# Reading the interface of a minibinder against a tail terminator

The target was the tail terminator from Arsenicibacter rosenii, possibly a single domain of that protein, and the binder was a helical minibinder of 71 residues.

Target sequence: MTPTSIYRDFFRPVAEAVPGVKTVMFGDGSTVDRMTADSRSADMYPCIFSLRPRYRMHDNGAHNYLAFFEAVFYVFVPAPVDDYGAQDAAYDQAEQMALAVLQQFKDGDGEACILETNTIECEPVSMMTVDPLSAYEVKLKLALPVASVFN

Starting binder sequence: SSKEIKEIFEIIEEVLQKLGVSDEKVEMIISYVLNSDDLSEQFLLNALRKVLNSLKKKHPEVYEEVMRRVQ

Co-folded model of the target and the binder:
């Protein structure tokens, strides 16, 4: 068990619960390119994609450990290149889905996650993949308990 | 202040014990906060909000007693 696996096991059910999501993925930038090049776009979108996070361990000597994750995730929603109205609607949907994830990190009752709300950065991103996508990129810091990695 | 926020966490811990309520995730957060001296006030506020929202949903009797003692 690793802090990254704890992060994935925490993130996946939160993201899968977002209304309208079809796929939740993890990896790096090259993973996104390979995934979208090999898939049928209608079957996998909307997609929530989280990069592998970096983290810093915090140990105060009381056998309680937190990992402070620096996380990045994307929400990808398909939109035709030449349809500006559909692109705007896709950006709105990606933003709404991203905020649903953040709301669960902040106020979710099943999670021991502490979101650092002053660290949230949201940015619209267009079409960095083979598929025509409107996307939001979310950068954030959150703390998760990881004491189990040392037992 | 960070001291005042930690006092609220101590109240929550006391109420949980008095009412015999166990919640592993809430208790872990409380223990972590109360045993740490280097957490920012903003982090403590985010942690407190998380705990109170969880208590309001899962243990409303604990939540109401905590709020009574705080105010």

The site on the target included strand residues H58, L66, F68 and P145, loop residues N60 and N64, and a mostly looped stretch from F105 to N118 that mixed charged and hydrophobic side chains. All structures and effects on binding were computed, and none was tested experimentally. Each variant was built from the best design so far, called the current lead, and compared with it. Replacements always refer to the binder.

## 1. Y32F/N35G

Modelling placed Y32F/N35G level with the starting design. In binder helix 2, Y32 had hydrogen-bonded to target H58. Phenylalanine lacked the hydroxyl and made no such bonds, but its ring still lay against target H58, N64 and L66. G35 lost a backbone hydrogen bond to target N60. Ring packing may have mattered more than these bonds. The lead was unchanged.

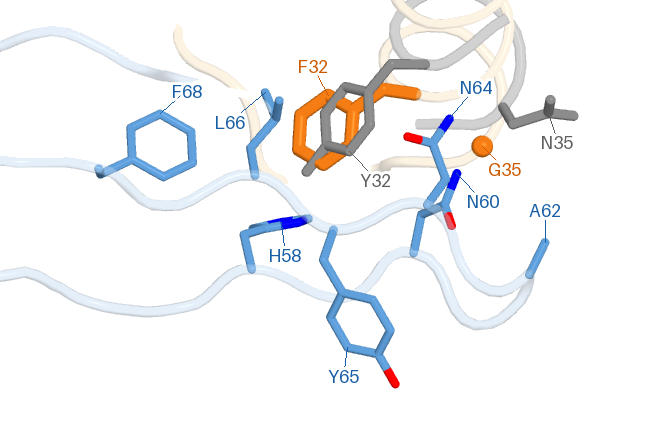
Y32F/N35G near target H58, N60, N64 and L66, with old side chains gray, new ones orange and target residues blue. Only one of the repeated predictions is pictured each time, with dashes for its possible hydrogen bonds; the description keeps to bonds found in a majority of the models.

## 2. K25R/A47R

K25R/A47R, when placed in the current lead, shifted predicted binding unfavorably and was dropped. K25, in helix 2, had hydrogen-bonded to the backbone of target G110, while A47, in helix 3, had rested on target I114. The variant could not be positioned reliably. A long, charged arginine plausibly fitted poorly against isoleucine, but neither replacement was isolated.

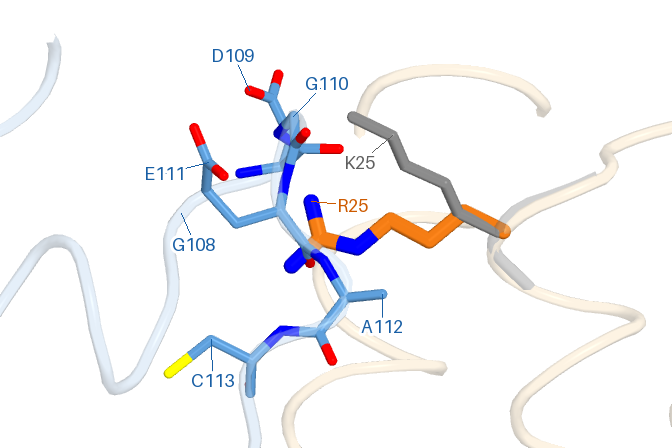
K25R near target G110, E111 and A112, with the variant laid onto the earlier design's pose.

## 3. F43L

F43L left the design a weaker binder by prediction and was not kept. From helix 3, F43 had covered a largely hydrophobic target patch that included L66, F68, I114 and A143. Leucine is also nonpolar, but probably could not fill the space of a broad ring. The model gave no dependable pose to confirm this.

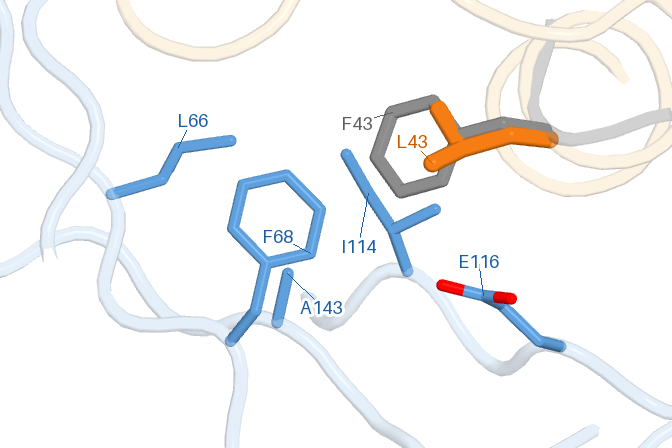
F43L beside target L66, F68, I114 and A143.

## 4. S36T/A47R

With S36T/A47R, the binder was expected to bind less readily, so the lead stood. Binder loop residue S36 had hydrogen-bonded to target N60, and threonine preserves a hydroxyl. The binding mode was again uncertain. Since both variants carrying A47R had lost ground, crowding at target I114 was the likelier cause.

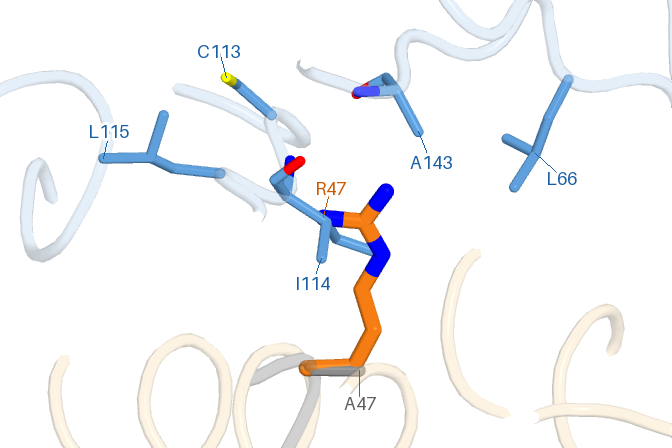
A47R near target C113, I114 and L115, with the variant laid onto the earlier design's pose.

## 5. F43M

For the F43M variant, expected binding was weaker than the current lead's. Methionine is flexible and can adapt to hydrophobic surfaces, yet it yielded no trustworthy placement. Together with F43L, this suggested that the patch around target F68 and I114 favored the size and flat shape of phenylalanine, which was retained.

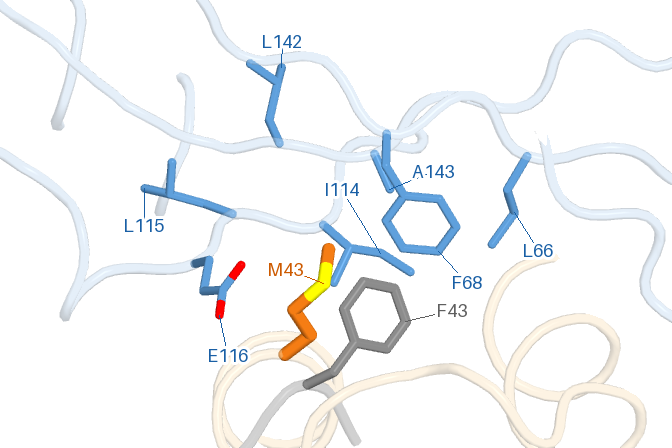
F43M beside target L66, F68, I114 and E116.

## 6. Y32H/S54D

Calculation put Y32H/S54D about even with the current lead, which stayed. H32 kept a ring against target L66 and a hydrogen bond to target H58, and added one to the backbone of target N64. In helix 3, S54 had only grazed target D109, and D54 merely brushed target G108. Histidine apparently preserved enough of tyrosine's role in this setting.

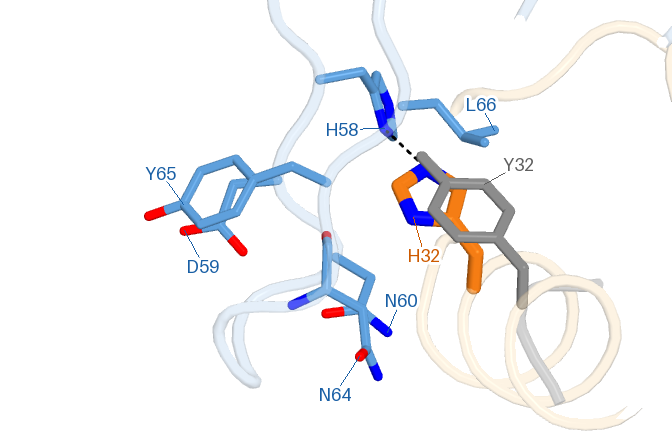
Y32H among target H58, N60, N64 and L66.

## 7. K25N/S54V

Introducing K25N/S54V shifted modelled binding favorably, and this variant became the current lead. N25 gave up lysine's hydrogen bond to the backbone of target G110 but stayed against target E111 and A112. V54 settled against target D109, which serine had hardly reached. Valine's branched nonpolar side chain may have improved the fit to this loop, though the gain belonged to the pair.

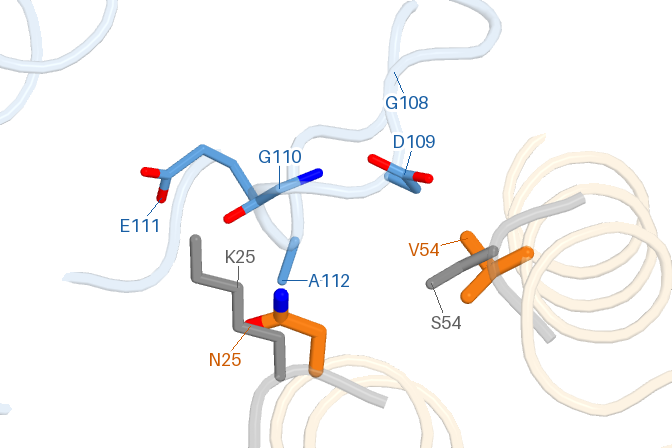
K25N/S54V along the target loop from G108 to A112.

## 8. D38L/K50D

D38L/K50D made for a weaker predicted binder and was discarded. Binder loop residue D38 had hydrogen-bonded to target H58, whereas leucine, which has no polar side-chain group, found no lasting partner. In helix 3, K50 had bonded to the backbone of target G108; D50 instead met target C113 and the backbone of L115. Losing the H58 bond, or adding an acid near an acidic loop, could each have contributed.

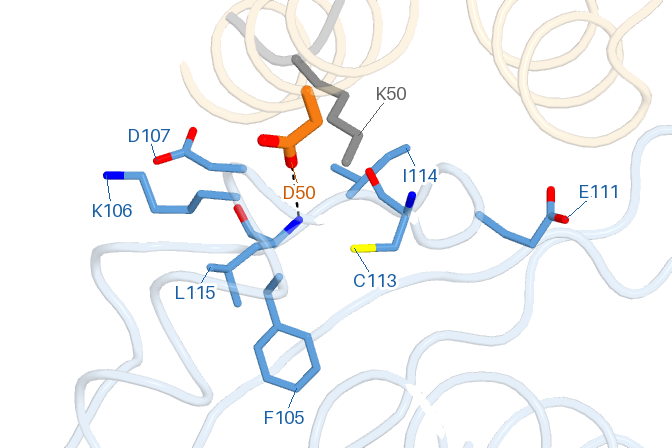
K50D near target E111, C113 and L115.

## 9. N25K/Q42L

Carrying N25K/Q42L, the binder was predicted to bind much as before, and the lead held. The restored K25 formed a salt bridge with target E111. In helix 3, L42 replaced glutamine's hydrogen bond to target N118 with simple packing, and binder D38 lost its bond to target H58. Gains and losses may have cancelled.

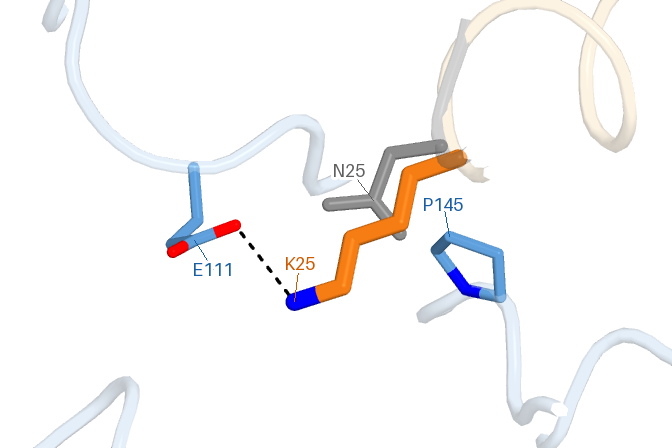
N25K beside target E111 and P145, with the old binder laid onto the new pose.

## 10. S36A/R49D

For S36A/R49D, we would expect stronger binding than the current lead's, and both replacements were carried forward. In helix 3, R49 had been at the fringe of target K106, a like charge; D49 formed a salt bridge with it. A36 nestled against target N60, which serine had only skimmed in the previous lead, and binder L39 gained contact with target H58. Charge complementarity was an attractive explanation, although it was not tested alone.

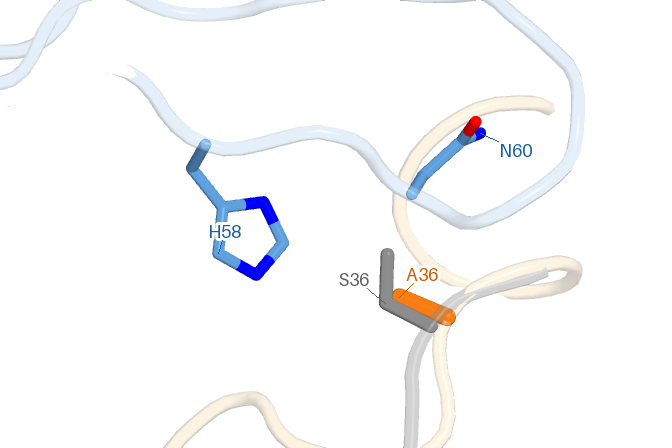
S36A next to target H58 and N60.

## 11. Y32H/D38T

Modelling ranked Y32H/D38T far below the current lead, and it was rejected. Y32 had been hydrogen-bonding to target H58, N60 and L66. H32 lost those bonds and its contact with H58, while T38 kept a hydrogen bond to H58 but no longer packed against it. Since Y32H had been tolerated earlier, the penalty may have come from D38T, the changed lead, or loosening both contacts with H58 at once.

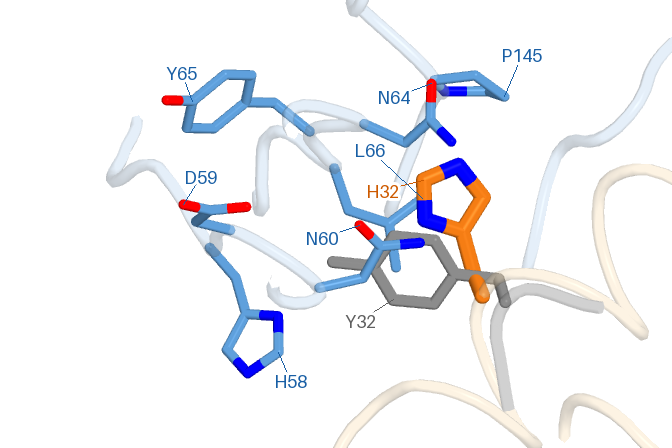
Y32H among target H58, N60, N64 and L66.

## 12. N25A/D38H

Placing N25A/D38H in the current lead moved predicted binding unfavorably, so neither was kept. A25 still touched target E111 and A112 but could not make asparagine's hydrogen bond to the backbone of target D109. H38 held no stable contact, and binder L39 also left target H58. Every replacement of D38 had now appeared in a losing pair, suggesting that a short acid suited this position.

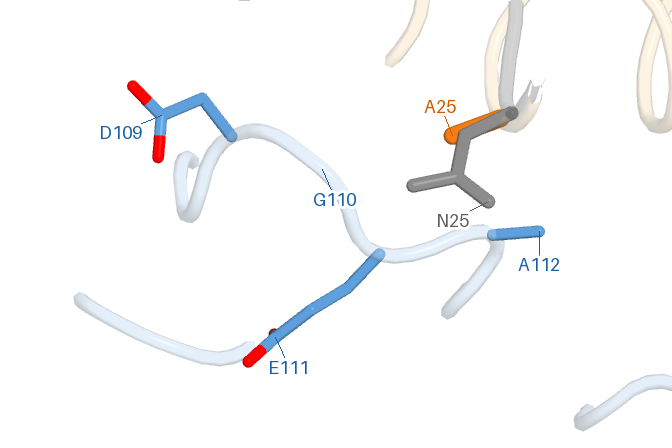
N25A beside target D109, E111 and A112.

## 13. L39I/N46Q

L39I/N46Q left a much weaker binder in the prediction, and the lead remained. In helix 3, the longer Q46 kept asparagine's contact with target E116 and added a hydrogen bond to target T117. In the binder loop, however, I39 lost leucine's contact with target H58, and binder Y32 lost its bond to the H58 backbone. An added hydrogen bond was thus no guarantee of a better design.

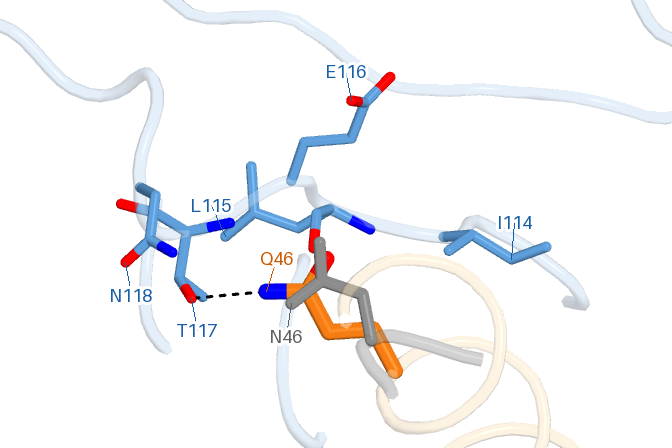
N46Q near target E116, T117 and N118.

## 14. L39I/V54S

With L39I/V54S, the binder was computed to bind far less readily, and the variant was set aside. I39 again lost hold of target H58, and S54 gave up valine's contact with target D109. The large loss in both L39I variants pointed toward isoleucine, whose branch close to the backbone may have distorted the loop. Their partner replacements could also have contributed.

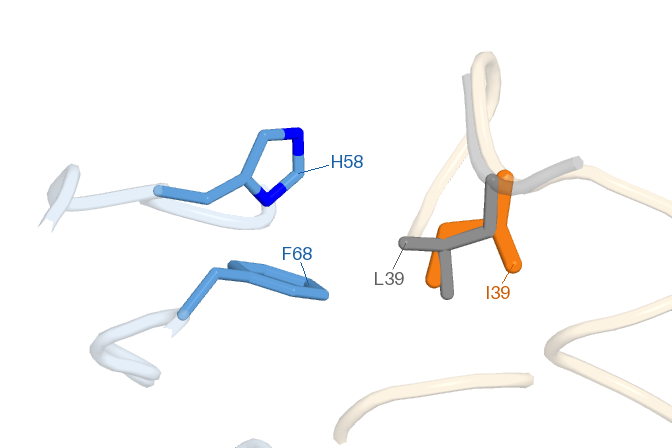
L39I near target H58 and F68.

## 15. A47I

For A47I, expected binding was far weaker than the current lead's, and no reliable pose emerged. Alanine's methyl group had sat against target I114. Because this single replacement was nonpolar, bulk offered a better common explanation than charge for the results with isoleucine and arginine. A47 stayed.

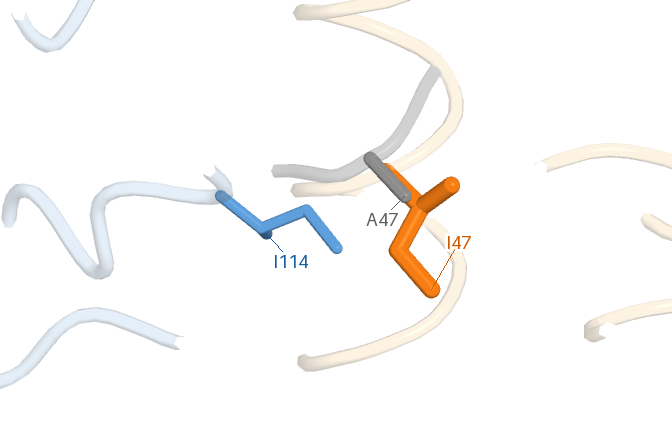
A47I facing target I114.

## 16. N35D

Calculation placed N35D above the current lead, and it became the new lead. At the end of helix 2, both asparagine and aspartate touched target A62, so the contacts did not explain the gain. The replacement added negative charge with almost no change in shape.

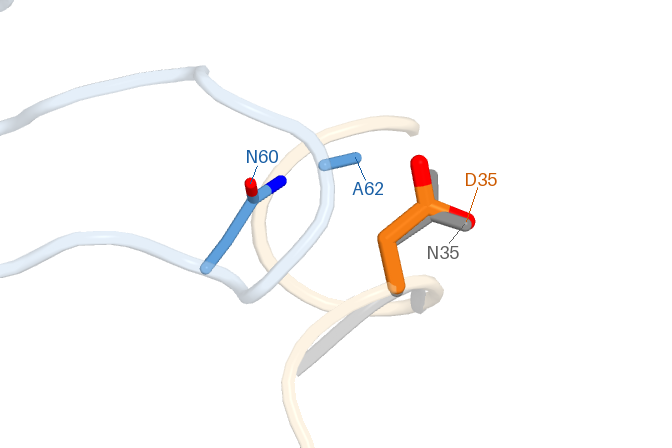
N35D near target N60 and A62.

## 17. A36T/K50G

A36T/K50G, added to the current lead, shifted predicted binding favorably and was adopted. T36 stayed against target N60. K50 had hydrogen-bonded to the backbones of target F105, G108 and C113, whereas G50 scarcely met the target. The binder shifted: its N25 bonded to the backbone of target A112 and reached P145, while its Y32 lost bonds to the H58 backbone and N60. Removing lysine may have allowed a better overall seating, but threonine's share could not be separated.

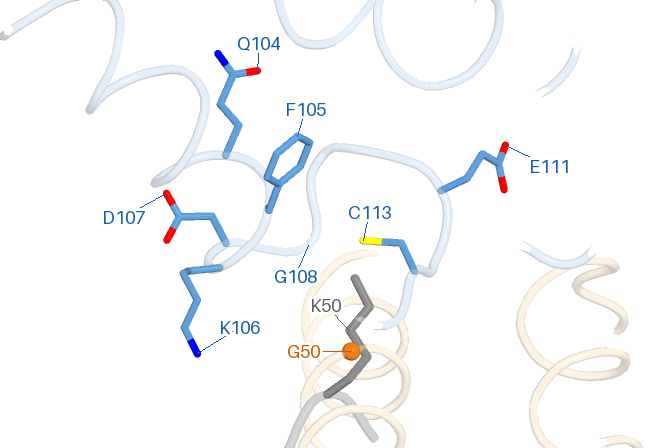
K50G near target F105, G108 and C113.

## 18. S31N

S31N left an about equally good binder by prediction, and the lead was retained. In helix 2, S31 had hydrogen-bonded to target N64, while the larger asparagine made only glancing contact. That bond apparently contributed little.

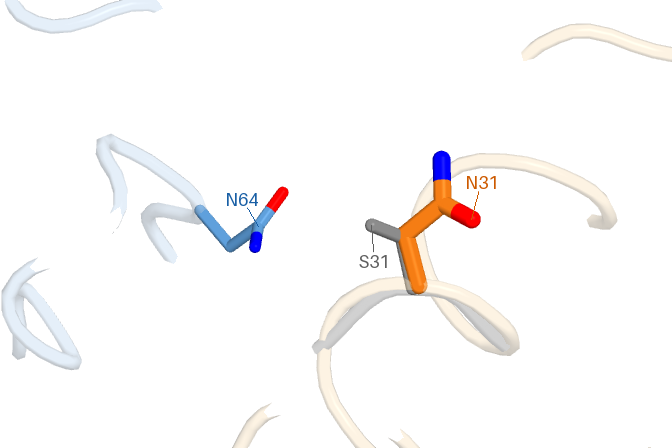
S31N beside target N64.

## The best design and what the target favored

The best design came from variant 17 and carried K25N/N35D/S36T/R49D/K50G/S54V. Its predicted binding was far better than the starting design's, and its interface was modelled with confidence.

Final binder sequence: SSKEIKEIFEIIEEVLQKLGVSDENVEMIISYVLDTDDLSEQFLLNALDGVLNVLKKKHPEVYEEVMRRVQ

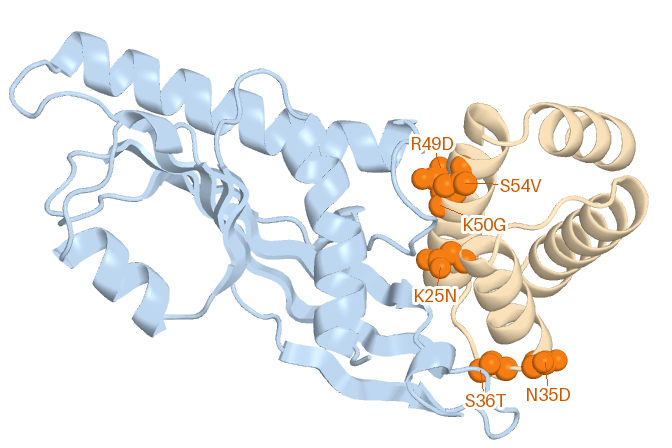
The final complex, with the target pale blue, the binder pale orange and side chains that differ from the start shown as orange spheres.

The predictions most clearly favored phenylalanine at binder position 43, over target F68 and I114, and a small alanine at 47, against I114. Binder M28 and I29, never varied, added nonpolar contact with target P145. Position 32 carried a ring against target H58 and L66; tyrosine was retained, while phenylalanine and histidine were each tolerated in one pairing.

Around this core, the predictions favored aspartate at binder position 35, the only gain traced to a single replacement. With support only from pairs, they also favored an acid at 49 facing target K106, valine at 54 and asparagine at 25 along the target loop, and threonine at 36 combined with glycine at 50.

The models argued against enlarging binder A47 or exchanging F43 for an aliphatic side chain. Less directly, they discouraged L39I and replacements of D38, although neither loop residue kept a steady target contact in the final pose.